# Editing a minibinder against phosphopantetheine adenylyltransferase

The target is phosphopantetheine adenylyltransferase from Bacteroidales.

Target sequence: MTTALFAGSFDPFTIGHADIVTRGLRLFDSVVIAIGVNDKKQPLYTSEERLRQISSFYAEEKRIKVIAYTGLTADIAKEVGATVLLRGIRSGLDYEYERSLADINRCLTGIETVFLFTAQHLSHVSSGAIRELINHGHDVSGMLPPGFVL

Starting binder sequence: GEEDYTSIILEFDASNPKSKKILMEILKRIMKEIIEDAKENGRDPEELERYFPKLEKAIENSDGEVTIIFRDHGGGEFDFSIEER

Computed backbone of the complex, before any changes:
């Protein structure tokens, strides 16, 4: 039985994140979506709001669990019994950075990382792009998973 | 556009028995999906069905850090690469 931990800020969750989760459920028996809480930043949505948004979207998918956490991703992965970390990457530069973090996580905790490259047609979608568009009054519905409620 | 592909990257320490077990489980799922995708796209999977057990055995016998990359080009067409680090 394999459980993947998919960690991120998810402020907000995007159609790109949903694609990674869908692909992850093909590779793993379950996926834990872990919302990182950083008290030194001003998020667009609170951790409670993000937890609600994602949990409600996946309410009928029993293979998905959604949590919020603070501290190191590797520590929460061990706490929830995750067997791997799942990471989405959009570029070769992202991969090199993520590869070095995966090496550190392996050394610290023994937890391995699986990388999924984002499909090219979704590469323009990021939480940061969505936040910028919202701040300028633009519609972002095309960058969210269909039926996702903010 | 055959440049539009997705990738799965497995970067595991195959010298660790627990990591190797997880790697082999994931590999079997990926290989199954590749064979099914080839069949769905009218491709004969016979060569893949011969190759994949040999690949599994090679990785099972590995004692190092391995990187395995699967590139899905669509239409049942995949590239594979294996690197020991």
């Amino acid at each position: 039985m394999t459980t993947a931990l998919f960690a991120g800020s998810f402020d907000p969750f995007t159609i790109g994140h949903a694609d990674i989760v869908t692909r992850g459920l093909r590779l793993f028996d379950s996926v834990v979506i872990a919302i990182g809480v950083n008290d030194k930043k001003q998020p667009l949505y609170t951790s409670e709001e993000r937890l609600r948004q994602i949990s409600s979207f996946y309410a009928e998918e029993k293979r998905i669990k959604v949590i919020a956490y603070t501290g190191l991703t590797a520590d929460i992965a061990k706490e929830v019994g995750a067997t791997v970390l799942l990471r989405g990457i959009r570029s070769g530069l992202d991969y090199e950075y993520e590869r070095s973090l995966a090496d550190i996580n392996r050394c610290l905790t023994g937890i391995e990382t699986v990388f999924l490259f984002t499909a090219q047609h979704l590469s323009h979608v990021s939480s940061g792009a969505i936040r910028e568009l919202i701040n300028h009054g633009h519609d972002v519905s095309g960058m969210l998973p269909p039926g996702f409620v903010l | 556009g055959e440049e539009d592909y997705t990738s799965i990257i497995l970067e595991f320490d195959a010298s660790n028995p627990k990591s190797k077990k997880i790697l082999m489980e994931i590999l079997k799922r990926i290989m199954k999906e590749i064979i099914e995708d080839a069949k769905e796209n009218g491709r004969d999977p016979e060569e893949l069905e011969r190759y994949f057990p040999k690949l599994e055995k090679a990785i099972e016998n590995s004692d190092g850090e391995v990187t395995i990359i699967f590139r899905d080009h669509g239409g049942g067409e995949f590239d594979f690469s294996i690197e020991e680090r």

The structures and binding effects described here, however plausible, are computed predictions rather than measurements.

## Step 1: E11P+I22V

If the binder takes on E11P+I22V, its engagement with the target is predicted to suffer. In the binder's first strand, E11 hydrogen-bonds to target Y95, forms a salt bridge with R99 and bonds to R106 through its backbone. Binder I22, in the first helix, only grazes target T83 and V84. The variant cannot be placed reliably. Proline may distort the strand, but neither edit is tested alone.

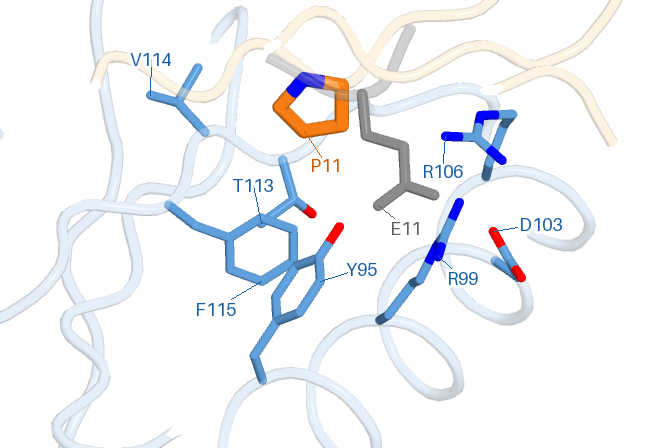
E11P overlaid on the earlier pose, with the old side chain gray, the new one orange and target residues, including Y95, R99 and R106, blue. The close-ups each come from a single predicted structure, whose polar contacts are dashed; some don't hold up in repeat predictions, and the text doesn't count them.

## Step 2: R29E

Built from the starting design, R29E is the weaker predicted binder. Helix residue R29 lies against target L27 and pairs with target D29. No dependable pose emerges with glutamate, plausibly because the reversed charge repels D29.

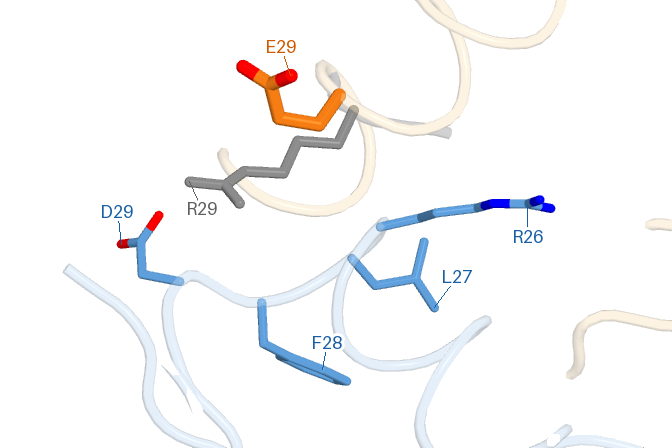
R29E overlaid on the earlier pose, beside target L27 and D29.

## Step 3: I26E

The I26E mutant looks like a setback in the predictions. Binder I26 rests against target F28, whereas the variant's placement is uncertain. A carboxylate probably pays a penalty for shedding water beside this aromatic ring.

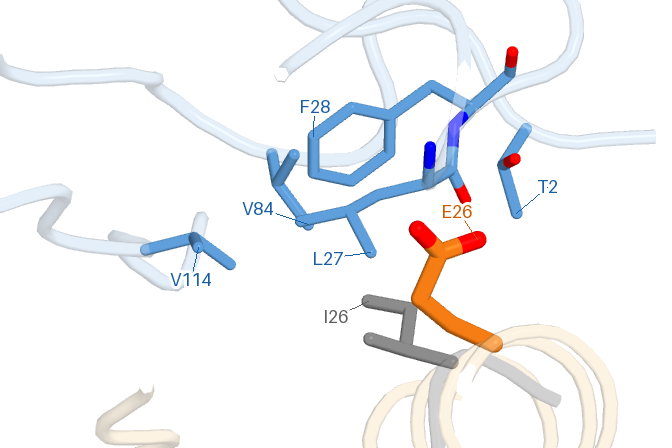
I26E overlaid on the earlier pose, near target F28, V84 and V114.

## Step 4: I30N

Changing the binder by I30N impairs modelled binding. Helix residue I30 makes a hydrophobic contact with target L27, and polar asparagine is presumably a poorer partner for that leucine. The variant has no reliable pose to confirm this.

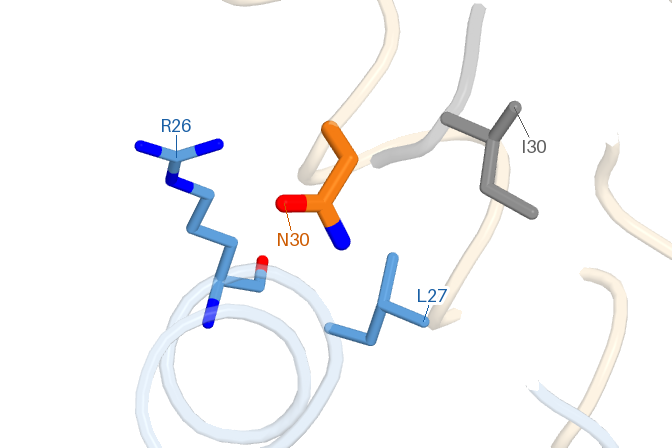
I30N overlaid on the earlier pose, beside target R26 and L27.

## Step 5: I26Y

With I26Y, engagement is expected to weaken. The contact between binder I26 and target F28 gives way to a poorly defined complex. Although tyrosine can pack against aromatic rings, it may be too bulky here.

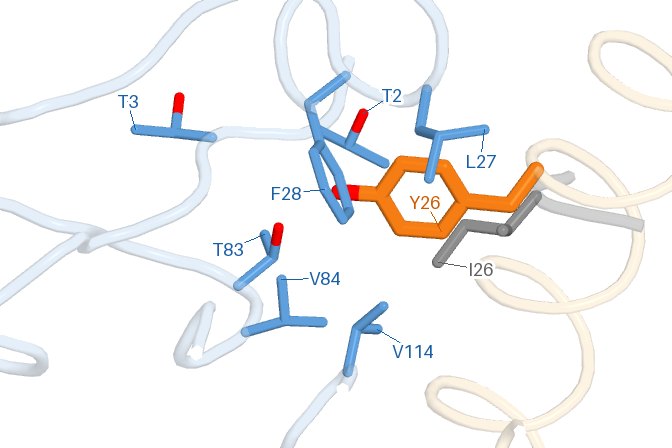
I26Y overlaid on the earlier pose, near target F28, T83 and V84.

## Step 6: F12Y

The F12Y variant is predicted to bind more weakly than the starting design. Strand residue F12 nestles against target V84, E112 and V114. Tyrosine leaves the pose unresolved, suggesting that this site accommodates an added hydroxyl poorly.

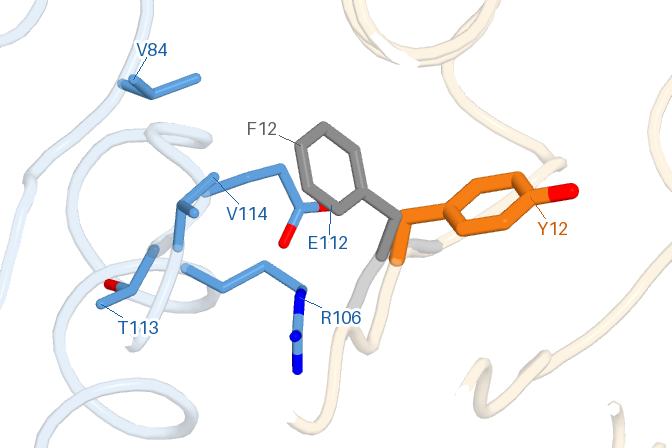
F12Y overlaid on the earlier pose, among target V84, E112 and V114.

## Step 7: I26T

I26T looks like a loss for predicted binding, so the starting design remains the best design so far. Threonine is branched like isoleucine but offers less nonpolar surface to target F28. That may matter in this background, where the variant finds no convincing placement.

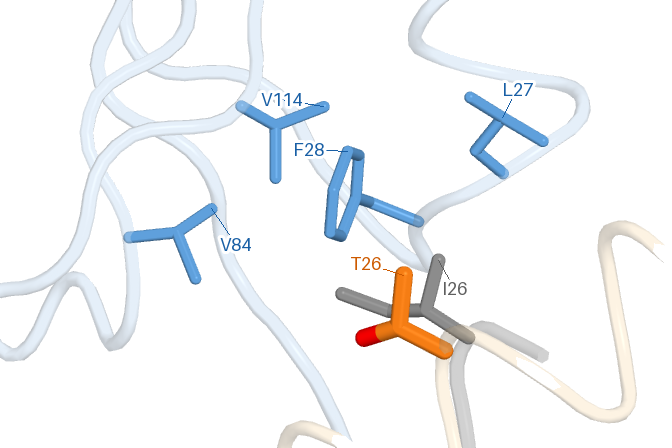
I26T with target L27, F28, V84 and V114.

## Step 8: S7M

The edit S7M enhances computed binding and is carried forward. Both serine and methionine touch target F117 and share a backbone hydrogen bond with it, while the bond from the binder's backbone to target R23 disappears. The longer, nonpolar methionine plausibly covers the F117 ring better.

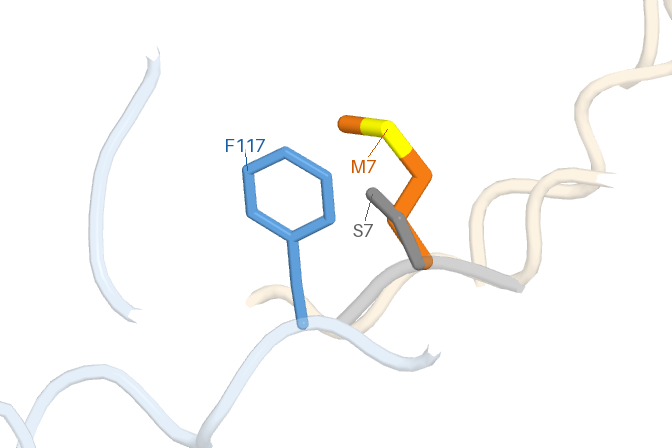
S7M beside target F117.

## Step 9: R29K

If the S7M design takes on R29K, its predicted engagement declines. Lysine keeps both the packing against target L27 and the salt bridge with D29, so the contacts do not explain the difference. Arginine's reach or broad guanidinium group may matter beyond its charge.

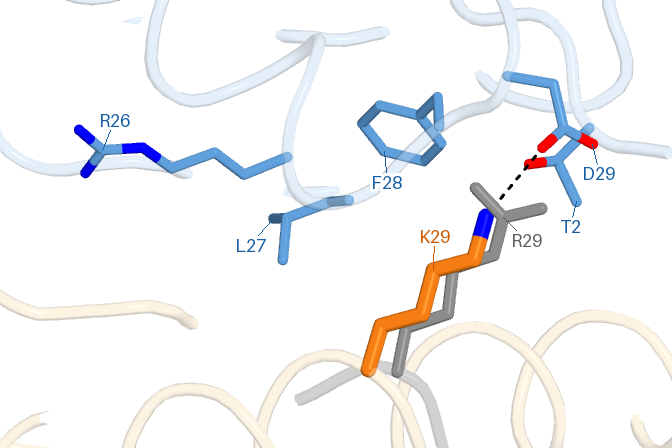
R29K with target L27 and D29.

## Step 10: R29F

Also built from the S7M design, R29F is a far weaker predicted binder. Phenylalanine could in principle lie against target L27, but it cannot replace arginine's salt bridge with D29, and no trustworthy pose results. Arginine thus outperforms every replacement tried.

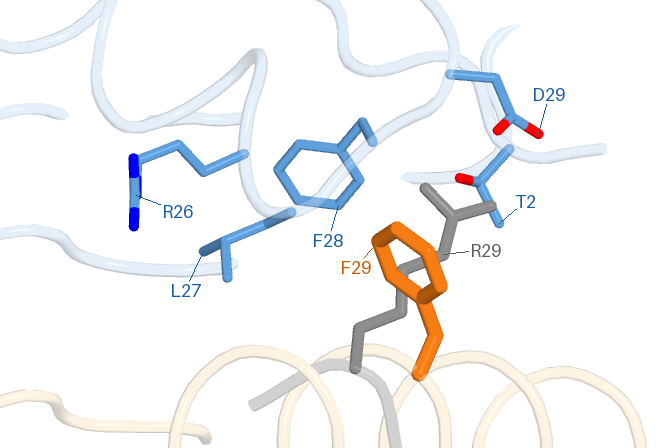
R29F overlaid on the earlier pose, near target L27, F28 and D29.

## Step 11: D4Y

The D4Y mutant looks like an improvement in the predictions and is kept alongside S7M. Binder loop residue D4 only brushes target Q120, and tyrosine makes no persistent target contact. The contacts leave this gain unexplained.

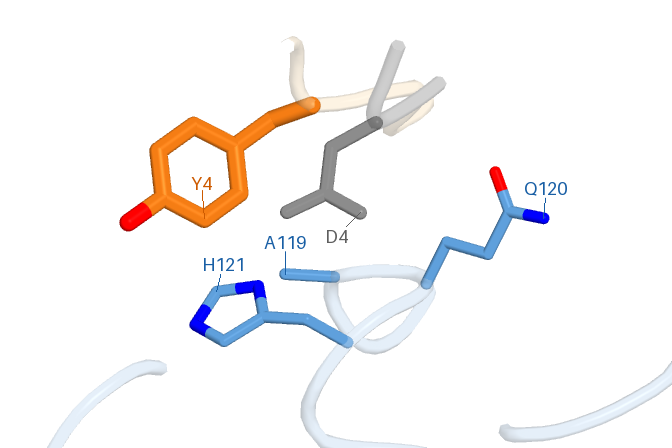
D4Y with target A119, Q120 and H121.

## Step 12: F12N

Changing the best design so far by F12N sharply impairs modelled binding. Here binder F12 sits against target E112 and V114, while the variant cannot be positioned with confidence. Together with F12Y, this suggests a preference for a large, wholly nonpolar side chain.

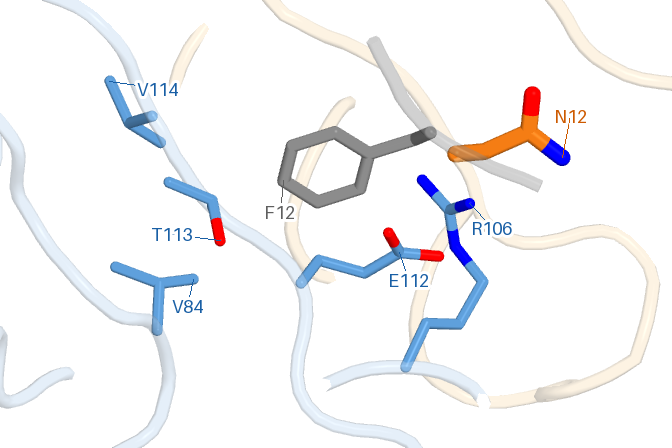
F12N overlaid on the earlier pose, among target V84, E112 and V114.

## Step 13: D13A

With D13A, engagement is expected to fall steeply. Alanine retains aspartate's backbone hydrogen bond to target E112. Elsewhere, binder E11 loses its hydrogen bond to target Y95, and binder R85 approaches the similarly charged target R106. Removing a negative charge may upset the local electrostatic balance, although the size of the loss is not fully explained.

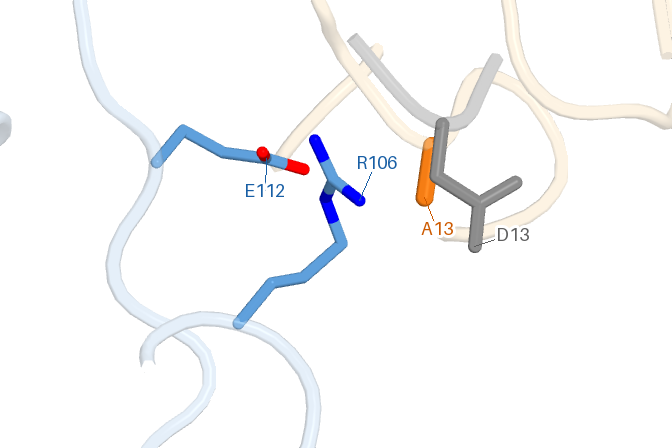
D13A beside target R106 and E112.

## Step 14: S19A

The S19A variant is a weaker predicted binder than the best design so far. Helix residue S19 touches target E112 and hydrogen-bonds to it, whereas alanine only touches it. The missing hydroxyl is a likely cause, though binder E11 also loses its bond to target Y95, and binder E33 its salt bridge with target R26.

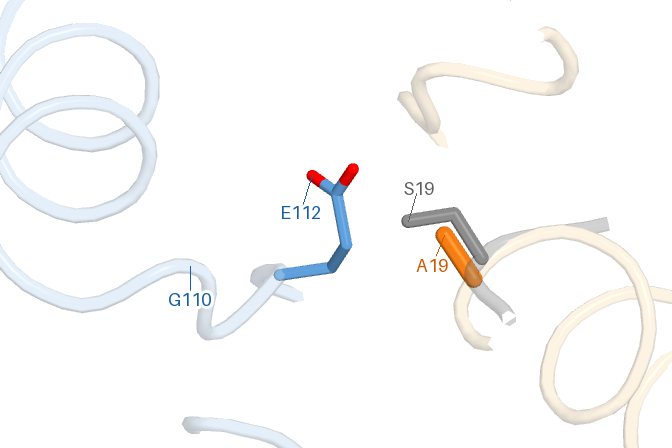
S19A with target G110 and E112.

## Step 15: E11R

E11R looks like a gain for predicted binding and joins D4Y+S7M. Glutamate's hydrogen bond to target Y95 and salt bridge with R99 are exchanged for a salt bridge with D103, while packing against R99 and the backbone bond to R106 persist. Binder F12 now meets target V84, binder D13 meets target R106, and binder R85 is no longer close to target R99. These changes apparently outweigh placing a positive charge near R99 and R106.

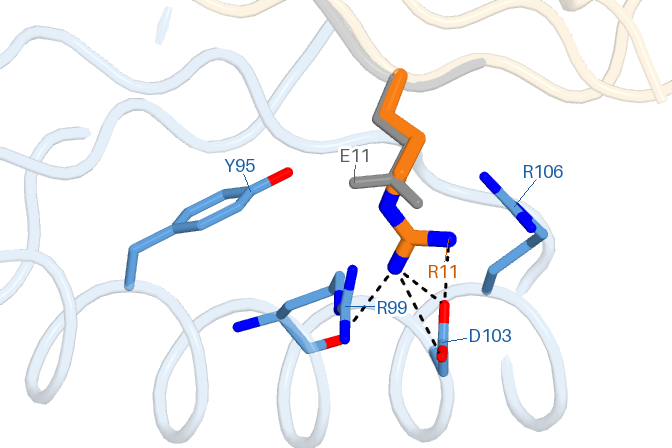
E11R among target Y95, R99, D103 and R106.

## Step 16: I26T+E33V

The paired edits I26T+E33V enhance computed binding, and both are retained. Binder T26 only skims target F28 and V114, where isoleucine packed against F28. Further along the helix, V33 rests against target R26, which E33 scarcely reached, and binder D37 gains a salt bridge with that arginine. Since I26T alone lost ground earlier, the new R26 contacts may compensate for it. However, the background has changed, and E33V is not tested alone.

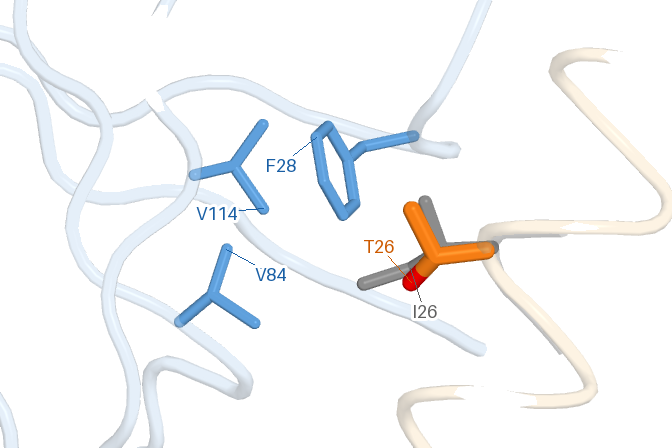
I26T with target F28, V84 and V114.

## Step 17: I8V+R11L

If the binder takes on I8V+R11L, engagement is predicted to weaken, and neither edit is kept. Valine preserves the contact of binder I8 with target L116. Leucine still touches target R99 and bonds to R106 through its backbone, but loses the salt bridge with D103 and a hydrogen bond to the R99 backbone. Binder E65 gains a salt bridge with target R99. The lost polar contacts may dominate, though the smaller valine could also contribute.

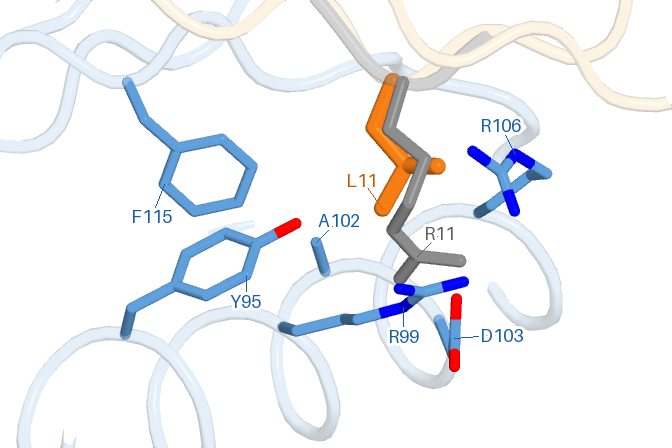
R11L near target R99, D103 and R106.

## The final design and what the target favors

The best design overall comes from step 16 and carries D4Y+S7M+E11R+I26T+E33V. Its predicted binding is far better than that of the starting design, and its interface is modelled with confidence.

Final binder sequence: GEEYYTMIILRFDASNPKSKKILMETLKRIMKVIIEDAKENGRDPEELERYFPKLEKAIENSDGEVTIIFRDHGGGEFDFSIEER

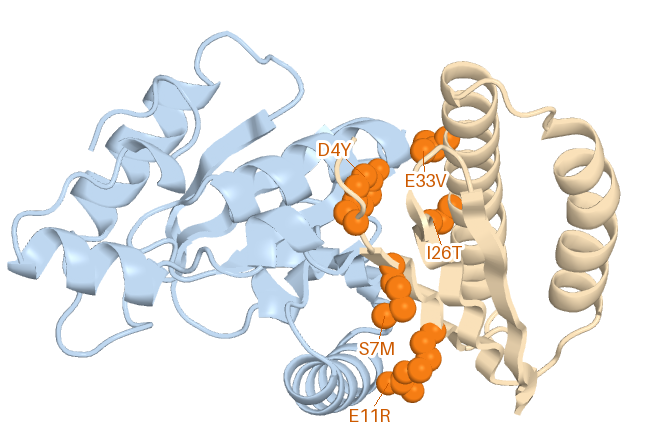
The final complex, with the target pale blue, the binder pale orange and side chains that differ from the start as orange spheres.

The predictions favor a binder strand that pairs backbone to backbone with target F115 and F117 and presents nonpolar side chains. Binder M7 covers target F117, I8 meets L116, I9 meets Y95, F115 and F117, and L10 and F12 meet V114. Among the binder's polar positions, they favor arginine at 11 to reach target D103, aspartate at 13 beside target R106, and serine at 19 to hydrogen-bond with target E112. Tyrosine is preferred to aspartate at binder position 4, without an evident contact.

On the binder helix, the predictions favor R29 for target D29, hydrophobic I30 for target L27, and V33 with acidic E36 and D37 around target R26. They disfavor tyrosine or asparagine at binder position 12, alanine at 13 or 19, glutamate or tyrosine at 26, asparagine at 30, and replacing R29 even with lysine. Threonine at 26 is supported only alongside V33 in the later background, while proline and leucine at 11 are suspect only on the evidence of paired edits.